Researcher: The target is a bacterial dehydrogenase: MPMYFEDFEVGQRFTTPARTVTEADVVNFAGVSGDYNPIHTDAEFAKSTPFGQRIAHGLLVLSMLTGLRQRTGHFEGTVIAWLEIRNYKFLKPVLIGDTVRGESEILEKRETSKPDRGILVQRVRVYNQRGEVVQEGEFVTMVRRRPSPGA

The starting design is a 94-residue minibinder: GKKLSSDYQDDLYAAGMAFADLQLHVAQNPSVNTPESRKDLAEAMALFRAAAKGDEKALLRFAQKEKELYKKYGAQNPSLQAAVEEIIERYKNR

Structure prediction before any mutation:
């Protein structure tokens, strides 16, 4: 169900669906991003590293979070623009085969000079299947207010 | 295990990335891919394993070893080397 600016409350929390990170996801993101660092793409090299196997690009997992948030339906048709990704931290490696999900908390709602929109600041976290936080940061988005009925 | 702080986890991740960079350098440069360098890397890995369990002194020693190995084997990666230096500075007086 799409949510307008008025529908969000500070402290409100919600979660996304889960998604398993596949080898195809990592291969495709290497192709899109141009980031072919062997830690993501060379399984034999990655075996020898502290991570023991290939890891997903940090930005791949961040991009998956945005898609998972879309799948909630809460932001369908109501997000005008993303303004910032702030203080975003990559806390643990995400491996091929890991399952990730997102969580958000509304930290702040801001009015704007335009009556048809507001700004949301959200704390976001990505969890793996073991319940560990693997990424965390803040999303700042501009969101529509409910359209006025005719004047 | 013990829950690690967000800042410590950031440092572990950066240190791990720098170590993978060193391993790649050695793997790709036959003149430095020797029994000595492989032994140095294996010894460093043991420090990382201890650091991953929350041993801050092991993290400091790991970062100091990384700094040494960047120099010893002629590896260059300014941003990862800077991250290693920041870790050394952050933990040397704790």
């Amino acid at each position: 169900m799409p949510m307008y600016f008025e529908d969000f409350e500070v402290g409100q929390r919600f979660t996304t669906p889960a998604r398993t990170v596949t080898e195809a996801d990592v291969v495709n993101f290497a192709g899109v991003s141009g980031d072919y660092n062997p830690i993501h793409t060379d399984a034999e090299f990655a075996k020898s590293t502290p991570f023991g196997q290939r890891i997903a690009h940090g930005l791949l997992v961040l991009s998956m979070l945005t898609g998972l948030r879309q799948r909630t339906g809460h932001f369908e048709g109501t997000v005008i623009a993303w303004l910032e990704i702030r203080n975003y931290k990559f806390l643990k490696p995400v491996l091929i085969g890991d399952t990730v999900r997102g969580e958000s908390e509304i930290l702040e709602k801001r009015e704007t000079s335009k009556p048809d929109r507001g700004i949301l600041v959200q704390r976001v976290r990505v969890y793996n299947q073991r319940g560990e936080v693997v990424q965390e940061g803040e999303f700042v988005t501009m969101v529509r207010r409910r359209p006025s009925p005719g004047a | 295990g013990k829950k690690l702080s967000s800042d410590y986890q950031d440092d572990l991740y950066a240190a791990g990335m720098a170590f993978a960079d060193l391993q790649l350098h050695v793997a790709q440069n036959p003149s430095v891919n020797t029994p000595e360098s492989r032994k140095d890397l294996a010894e460093a890995m043991a420090l990382f394993r201890a650091a991953a369990k929350g041993d801050e002194k092991a993290l400091l020693r790991f970062a100091q070893k990384e700094k040494e190995l960047y120099k010893k084997y002629g590896a260059q990666n300014p941003s990862l080397q800077a991250a290693v230096e920041e870790i050394i500075e952050r933990y040397k007086n704790r």

Where do they meet?

Modeller: Every structure and binding outcome here is predicted, and nothing is measured. The binder's first helix spans two target patches. Its Gln9 and Asp10 meet the loop around target Lys89 to Lys92, while its Met17, Phe19, Ala20, Gln23 and Leu24 cover target Pro38, Phe45 and Ser48 to Phe51. Binder Tyr13 bridges the patches, and Met45 and Phe48, on the second helix, rest against target Pro50.

Researcher: With that as the baseline, what about leucine in place of the binder's Gln9 and glutamine in place of Lys39?

Modeller: The variant scores about the same, so the baseline stays. Leucine keeps the contact with target Lys92 and adds neighbouring Leu91, without evident benefit. Position 39, on the second helix, has no lasting target contact either way.

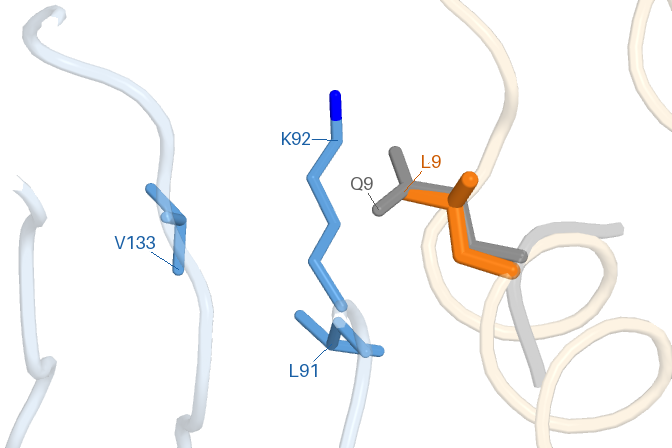
Leucine (orange) in place of Gln9 (gray), with target Leu91, Lys92 and Val133 in blue. These views use one predicted model apiece and draw its polar contacts as dashes; the text follows the consensus of the predictions, so the two can differ.

Researcher: And leucine in place of Gln9 with serine in place of Asp10?

Modeller: Predicted binding is far stronger, and this becomes the baseline. Asp10's salt bridge to target Lys89 gives way to a serine that only grazes the loop. Binder Ser6 gains contact with target Leu91 and a hydrogen bond to Glu136, though binder Tyr13 loses target Phe51. Since Leu9 brought no gain in the previous pair, serine is the likelier cause, perhaps because its small size lets the helix settle.

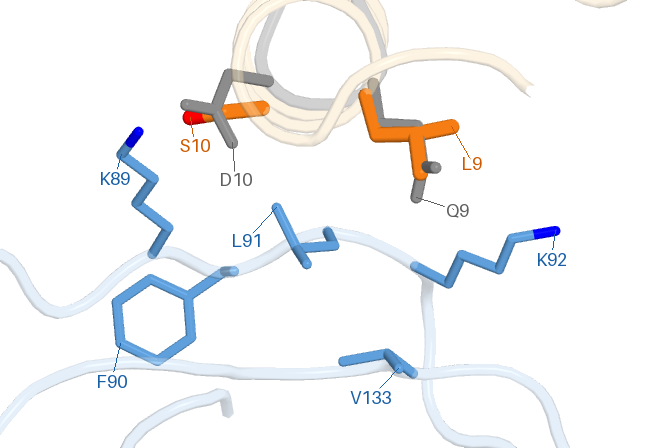
Leucine in place of Gln9 and serine in place of Asp10, beside target Lys89 to Lys92.

Researcher: Leucine in place of Phe19?

Modeller: It outperforms the baseline in silico and is carried forward. Both side chains touch target Pro50, and binder Tyr13 regains target Phe51. The more compact leucine may fit the proline ring better.

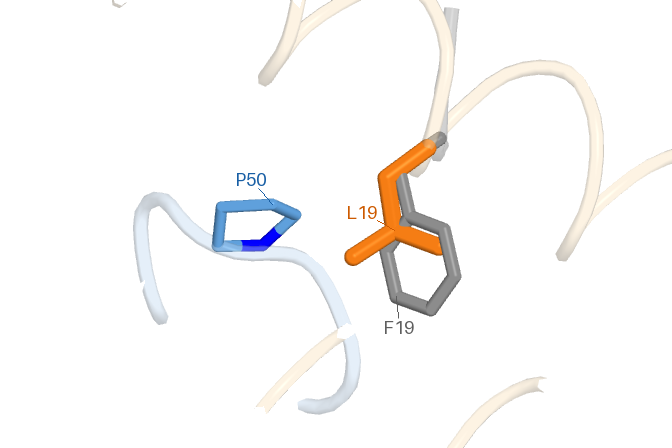
Leucine in place of Phe19, beside target Pro50.

Researcher: What about methionine in place of that Leu19?

Modeller: That swap is expected to hurt, so leucine stays. Methionine also reaches target Pro50, so the contacts don't explain the drop, though a flexible chain may cost more to hold still.

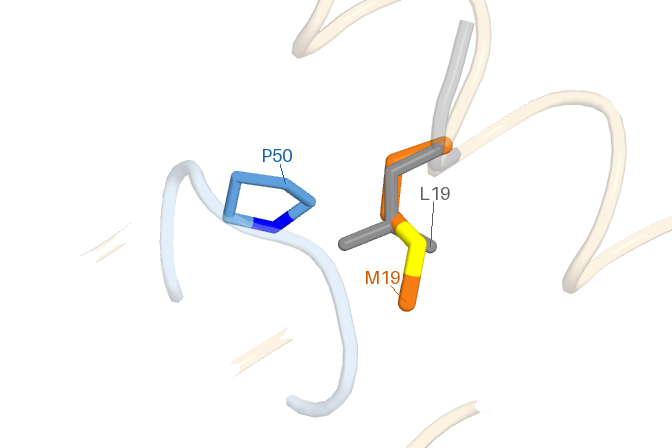
Methionine in place of Leu19, beside target Pro50.

Researcher: Alanine in place of Leu19, together with glutamine in place of Ala20?

Modeller: The pair scores far below the baseline. Alanine still touches target Pro50, and glutamine adds target Ile39, Phe51 and a hydrogen bond to Thr49. However, binder Tyr13 loses target Leu91, and binder Met17 loses Phe51. Glutamine may displace the helix, or alanine may cover too little of the proline.

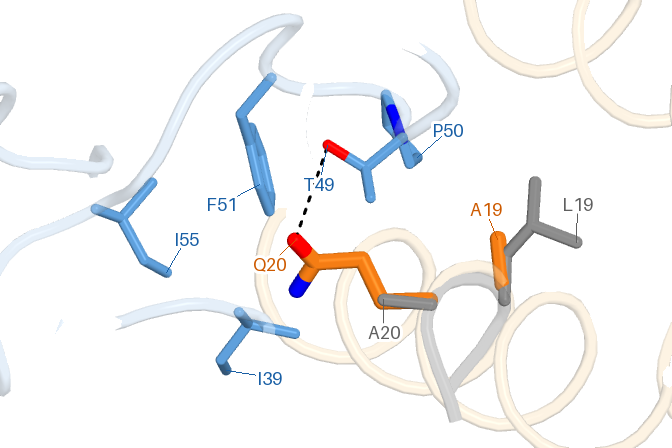
Glutamine in place of Ala20 and alanine in place of Leu19, near target Ile39 and Thr49 to Phe51.

Researcher: Valine in place of Met17?

Modeller: Predicted binding is essentially unchanged, and methionine stays. The shorter valine gives up target Ile39 but keeps Phe51, which may be hydrophobic contact enough.

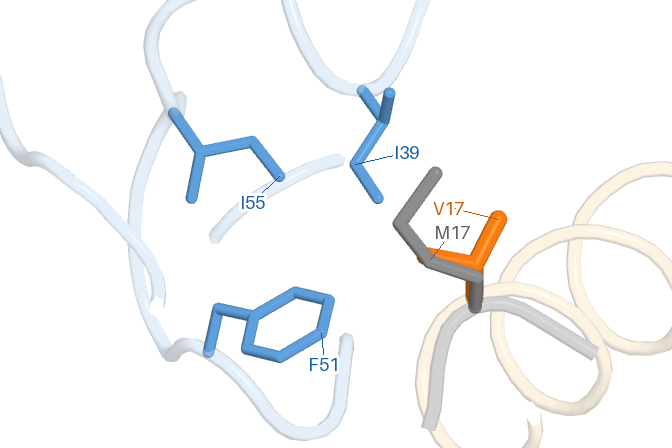
Valine in place of Met17, near target Ile39, Phe51 and Ile55.

Researcher: How about valine in place of Ser6, tyrosine in place of Gln23 and methionine in place of Leu24?

Modeller: This variant underperforms badly in silico, and cannot be placed reliably on the target. It alters both ends of the contact helix, where the old residues hydrogen-bond to target Glu136 and the Ser48 backbone and cover Pro38 and Phe45. No single swap can be blamed.

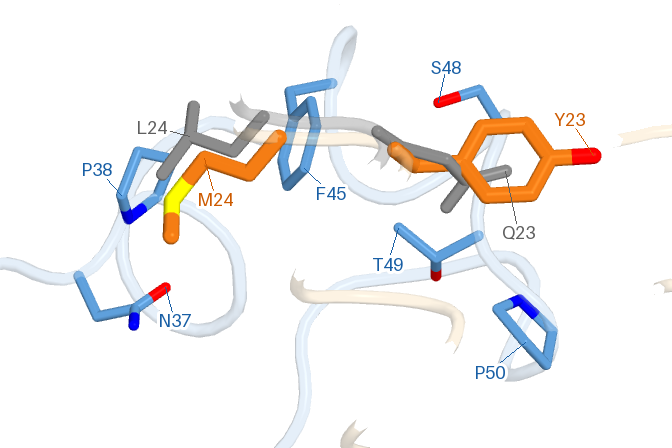
Methionine in place of Leu24 and tyrosine in place of Gln23, near target Pro38, Phe45 and Ser48.

Researcher: Glutamate in place of both Leu9 and Ala20, with leucine in place of Met17?

Modeller: Predicted binding is much weaker. Glu9 forms a salt bridge with target Lys92, and Glu20 reaches target Ile39 and Thr49 to Phe51. But Leu17 only skims the surface, and binder Ser6 and Ser10 lose target Leu91 and Lys89, respectively. Burying Glu20's charge among mostly nonpolar residues is one plausible cost.

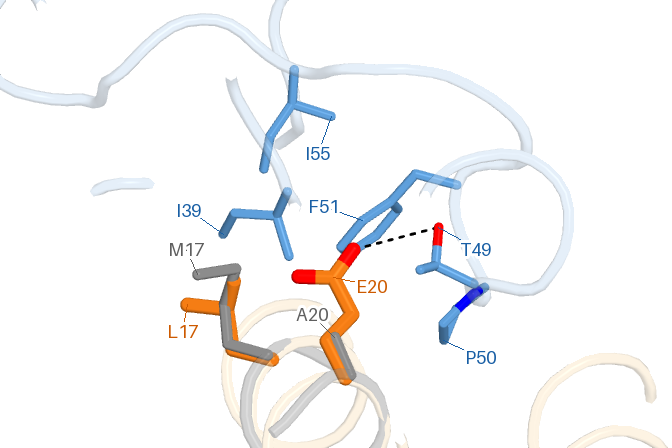
Glutamate in place of Ala20 and leucine in place of Met17, near target Ile39, Thr49 and Phe51.

Researcher: Tyrosine in place of Ser6, alanine in place of Ser10 and lysine in place of Gln23?

Modeller: Together they are expected to hurt greatly. Tyrosine touches target Glu136 without serine's hydrogen bond, while lysine keeps the bond to the target's Ser48 backbone but leaves Phe45. Binder Leu9 and Tyr13 also lose contacts on the target's Leu91 and Lys92 loop, so the trouble could start at either end.

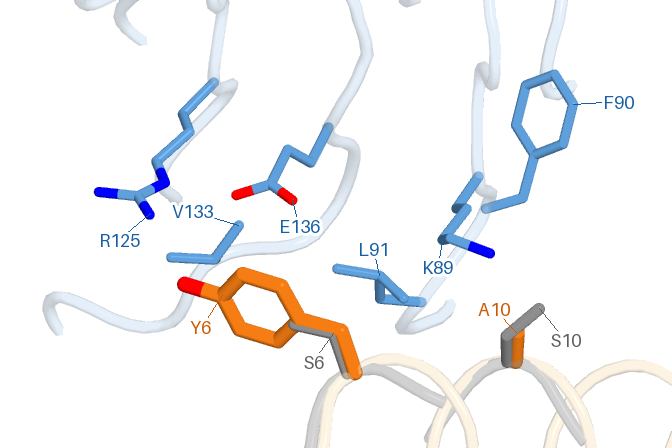
Tyrosine in place of Ser6 and alanine in place of Ser10, near target Phe90, Leu91 and Glu136.

Researcher: What does glutamate in place of Leu9 do alone?

Modeller: It scores level with the baseline and isn't kept. Glutamate retains target Leu91 and pairs with Lys92, apparently an even trade for leucine's nonpolar contact. That points to positions 17 and 20 in the earlier triple swap containing it.

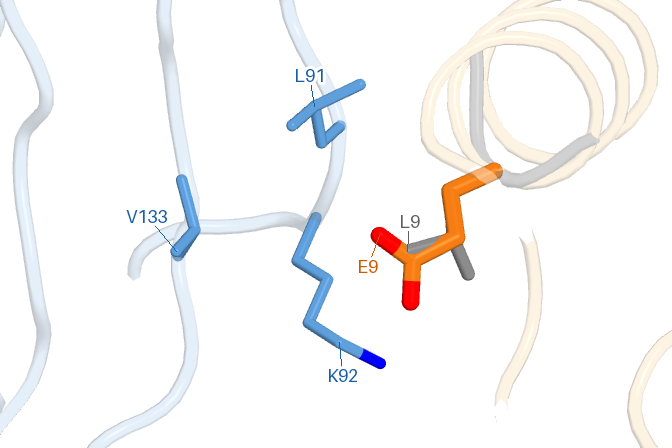
Glutamate in place of Leu9, beside target Leu91 and Lys92.

Researcher: Leucine in place of Ser10?

Modeller: That scores far below the baseline. Leucine touches target Leu91 as well as Lys89, but binder Ser6 and Tyr13 both lose Leu91, and binder Asp7 loses its salt bridge to Lys89. As with aspartate, a larger side chain here seems to prop the helix away from the loop.

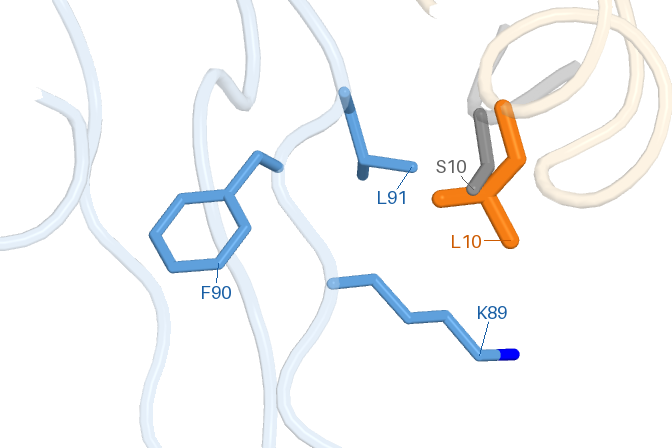
Leucine in place of Ser10, beside target Lys89, Phe90 and Leu91.

Researcher: Glutamine in place of Asp7, aspartate in place of Leu9 and isoleucine in place of Met17?

Modeller: Predicted binding is stronger, and all three enter the baseline. Asp7's salt bridge to target Lys89 goes, as does binder Ser10's contact there, while Asp9 pairs with target Lys92. Ile17 keeps target Phe51 but not Ile39, which binder Ala20 now touches. This variant can't show which swap is responsible.

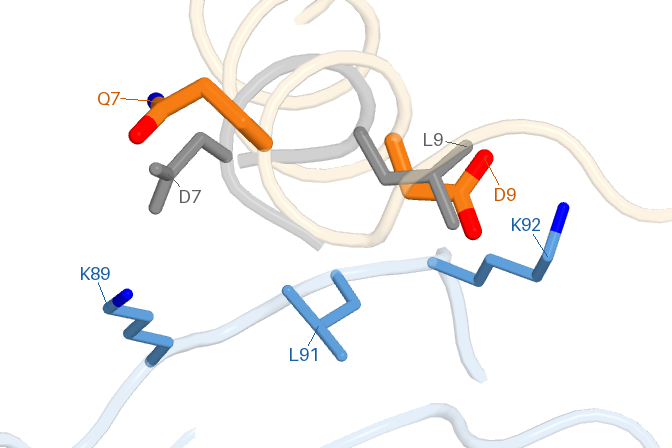
Aspartate in place of Leu9 and glutamine in place of Asp7, near target Lys89, Leu91 and Lys92.

Researcher: Glutamate in place of Ser6, methionine in place of Ile17 and leucine in place of Phe62?

Modeller: They make little difference in silico, so the baseline holds. Glu6 keeps target Leu91 despite nearing the like-charged Glu136, and Met17 keeps target Phe51. Binder Asp9 gains packing against target Lys92, while Ala20 loses target Ile39. Position 62, on the third helix, stays out of the interface.

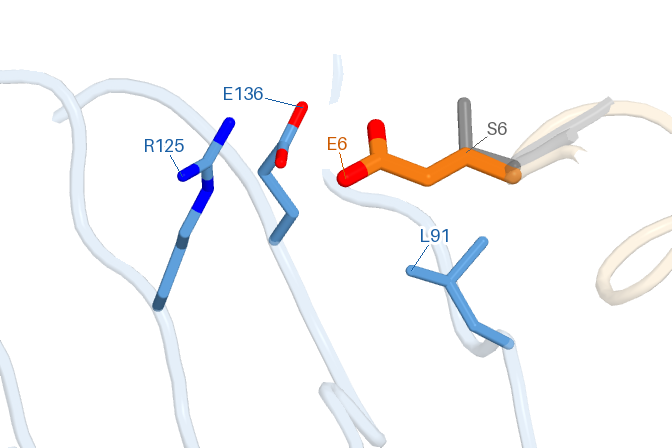
Glutamate in place of Ser6, near target Leu91, Arg125 and Glu136.

Researcher: What if leucine returns in place of Asp9?

Modeller: Predicted binding hardly moves, and aspartate stays. Leucine lies against target Leu91 and Lys92 without the salt bridge, so that bridge is unlikely to explain the earlier gain by itself.

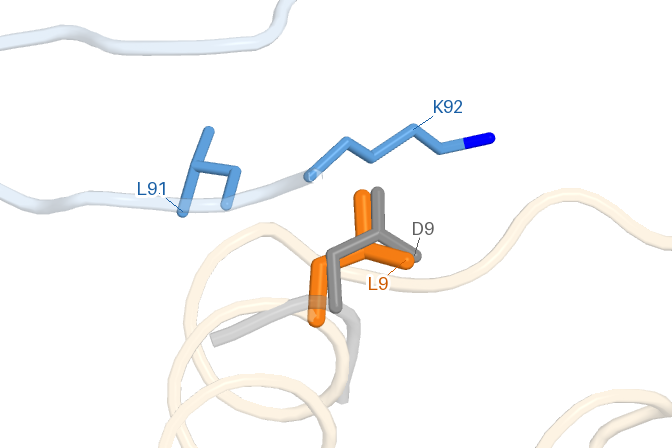
Leucine in place of Asp9, beside target Leu91 and Lys92.

Researcher: Tryptophan in place of Asp9, with methionine in place of Phe48?

Modeller: This pair underperforms by a wide margin in silico. Tryptophan touches target Leu91 and Lys92 with no salt bridge, methionine still meets target Pro50, and binder Ala20 loses target Ile39. Since leucine manages without the bridge, tryptophan's bulk or the loss of an aromatic ring against proline is more suspect.

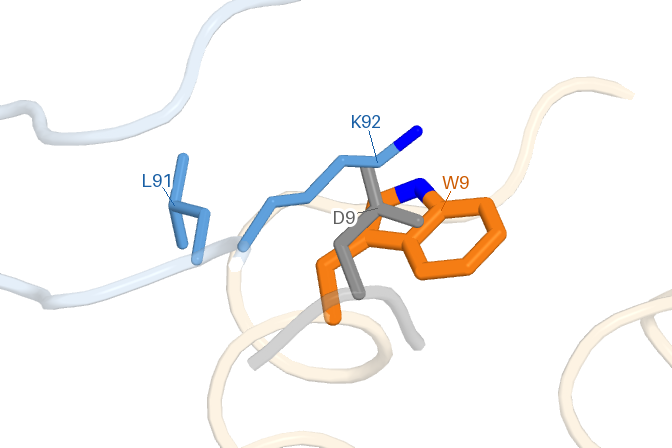
Tryptophan in place of Asp9, beside target Leu91 and Lys92.

Researcher: Valine in place of Ala20?

Modeller: It is expected neither to help nor to hurt, so alanine remains. Valine adds target Phe45 and Phe51 to Ile39 and Thr49. There seems to be room for a slightly larger nonpolar group, but no reward for it.

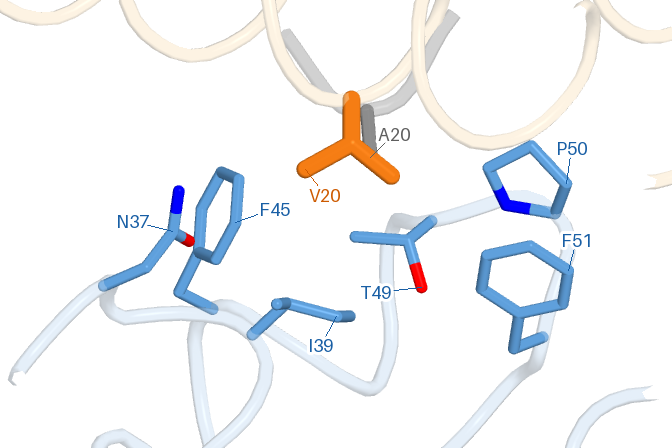
Valine in place of Ala20, among target Ile39, Phe45, Thr49 and Phe51.

Researcher: Tryptophan in place of Tyr13, phenylalanine in place of Ala20 and tyrosine in place of Met45?

Modeller: The variant scores far below the baseline, with no dependable bound arrangement. Tyr13 normally touches both patches, while Ala20 and Met45 meet target Thr49. Enlarging all three may overfill the interface, though their effects can't be separated.

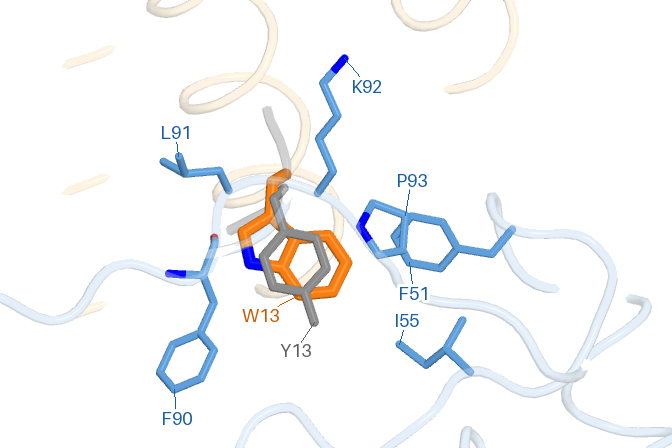
Tryptophan in place of Tyr13, near target Phe51 and Phe90 to Pro93.

Researcher: Alanine in place of both Ser10 and Met45, with valine in place of Ile17?

Modeller: Predicted binding is weaker. Position 10 still just brushes target Phe90 and Leu91, and valine keeps target Phe51, but Ala45 no longer reaches target Thr49 and Pro50. That lost cover is a plausible cause, though it isn't isolated.

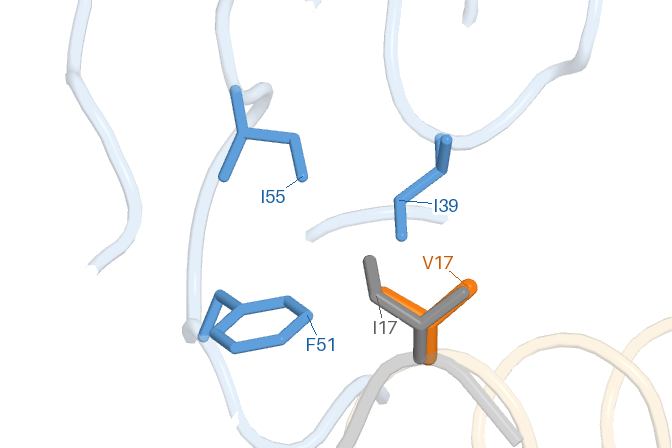
Valine in place of Ile17, near target Ile39, Phe51 and Ile55.

Researcher: Which design ranks highest overall?

Modeller: The standing baseline, which scores far above the start: GKKLSSQYDSDLYAAGIALADLQLHVAQNPSVNTPESRKDLAEAMALFRAAAKGDEKALLRFAQKEKELYKKYGAQNPSLQAAVEEIIERYKNR

It carries Gln7, Asp9, Ser10, Ile17 and Leu19, and its interface is predicted with confidence.

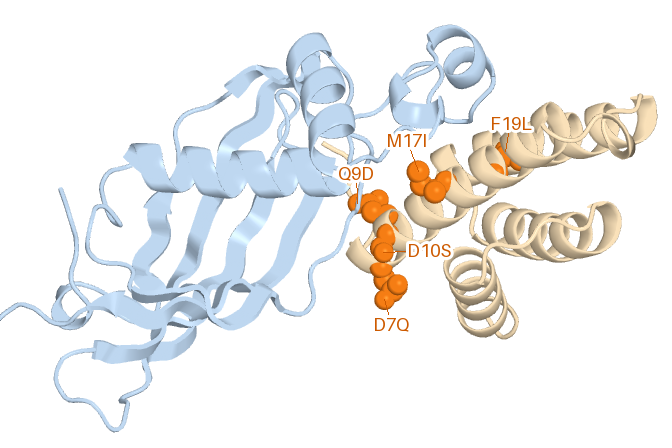
The final complex, with the target pale blue, the binder pale orange and side chains that differ from the start as orange spheres.

Researcher: So what does this target want from a binder?

Modeller: The predictions favor a closely fitting, largely nonpolar face. Binder Tyr13 spans target Phe51 and Phe90 to Pro93. Binder Leu19, Met45 and Phe48 surround target Pro50, with leucine preferred to phenylalanine or methionine at 19. Binder Gln23 and Leu24 cover target Phe45, and the glutamine bonds to the Ser48 backbone. Apart from Leu19, these residues change only in combinations, so their individual worth is less certain.

Elsewhere on the binder, the predictions favor a small serine at 10, alanine or valine at 20, and a medium-sized hydrophobic residue at 17 against target Phe51. Position 9 accepts leucine or an acidic side chain beside target Lys92. They argue against leucine, and probably aspartate, at 10 and, more tentatively, against tryptophan at 9 or long or bulky residues at 20. An added contact is a poor bargain when neighbouring residues lose theirs.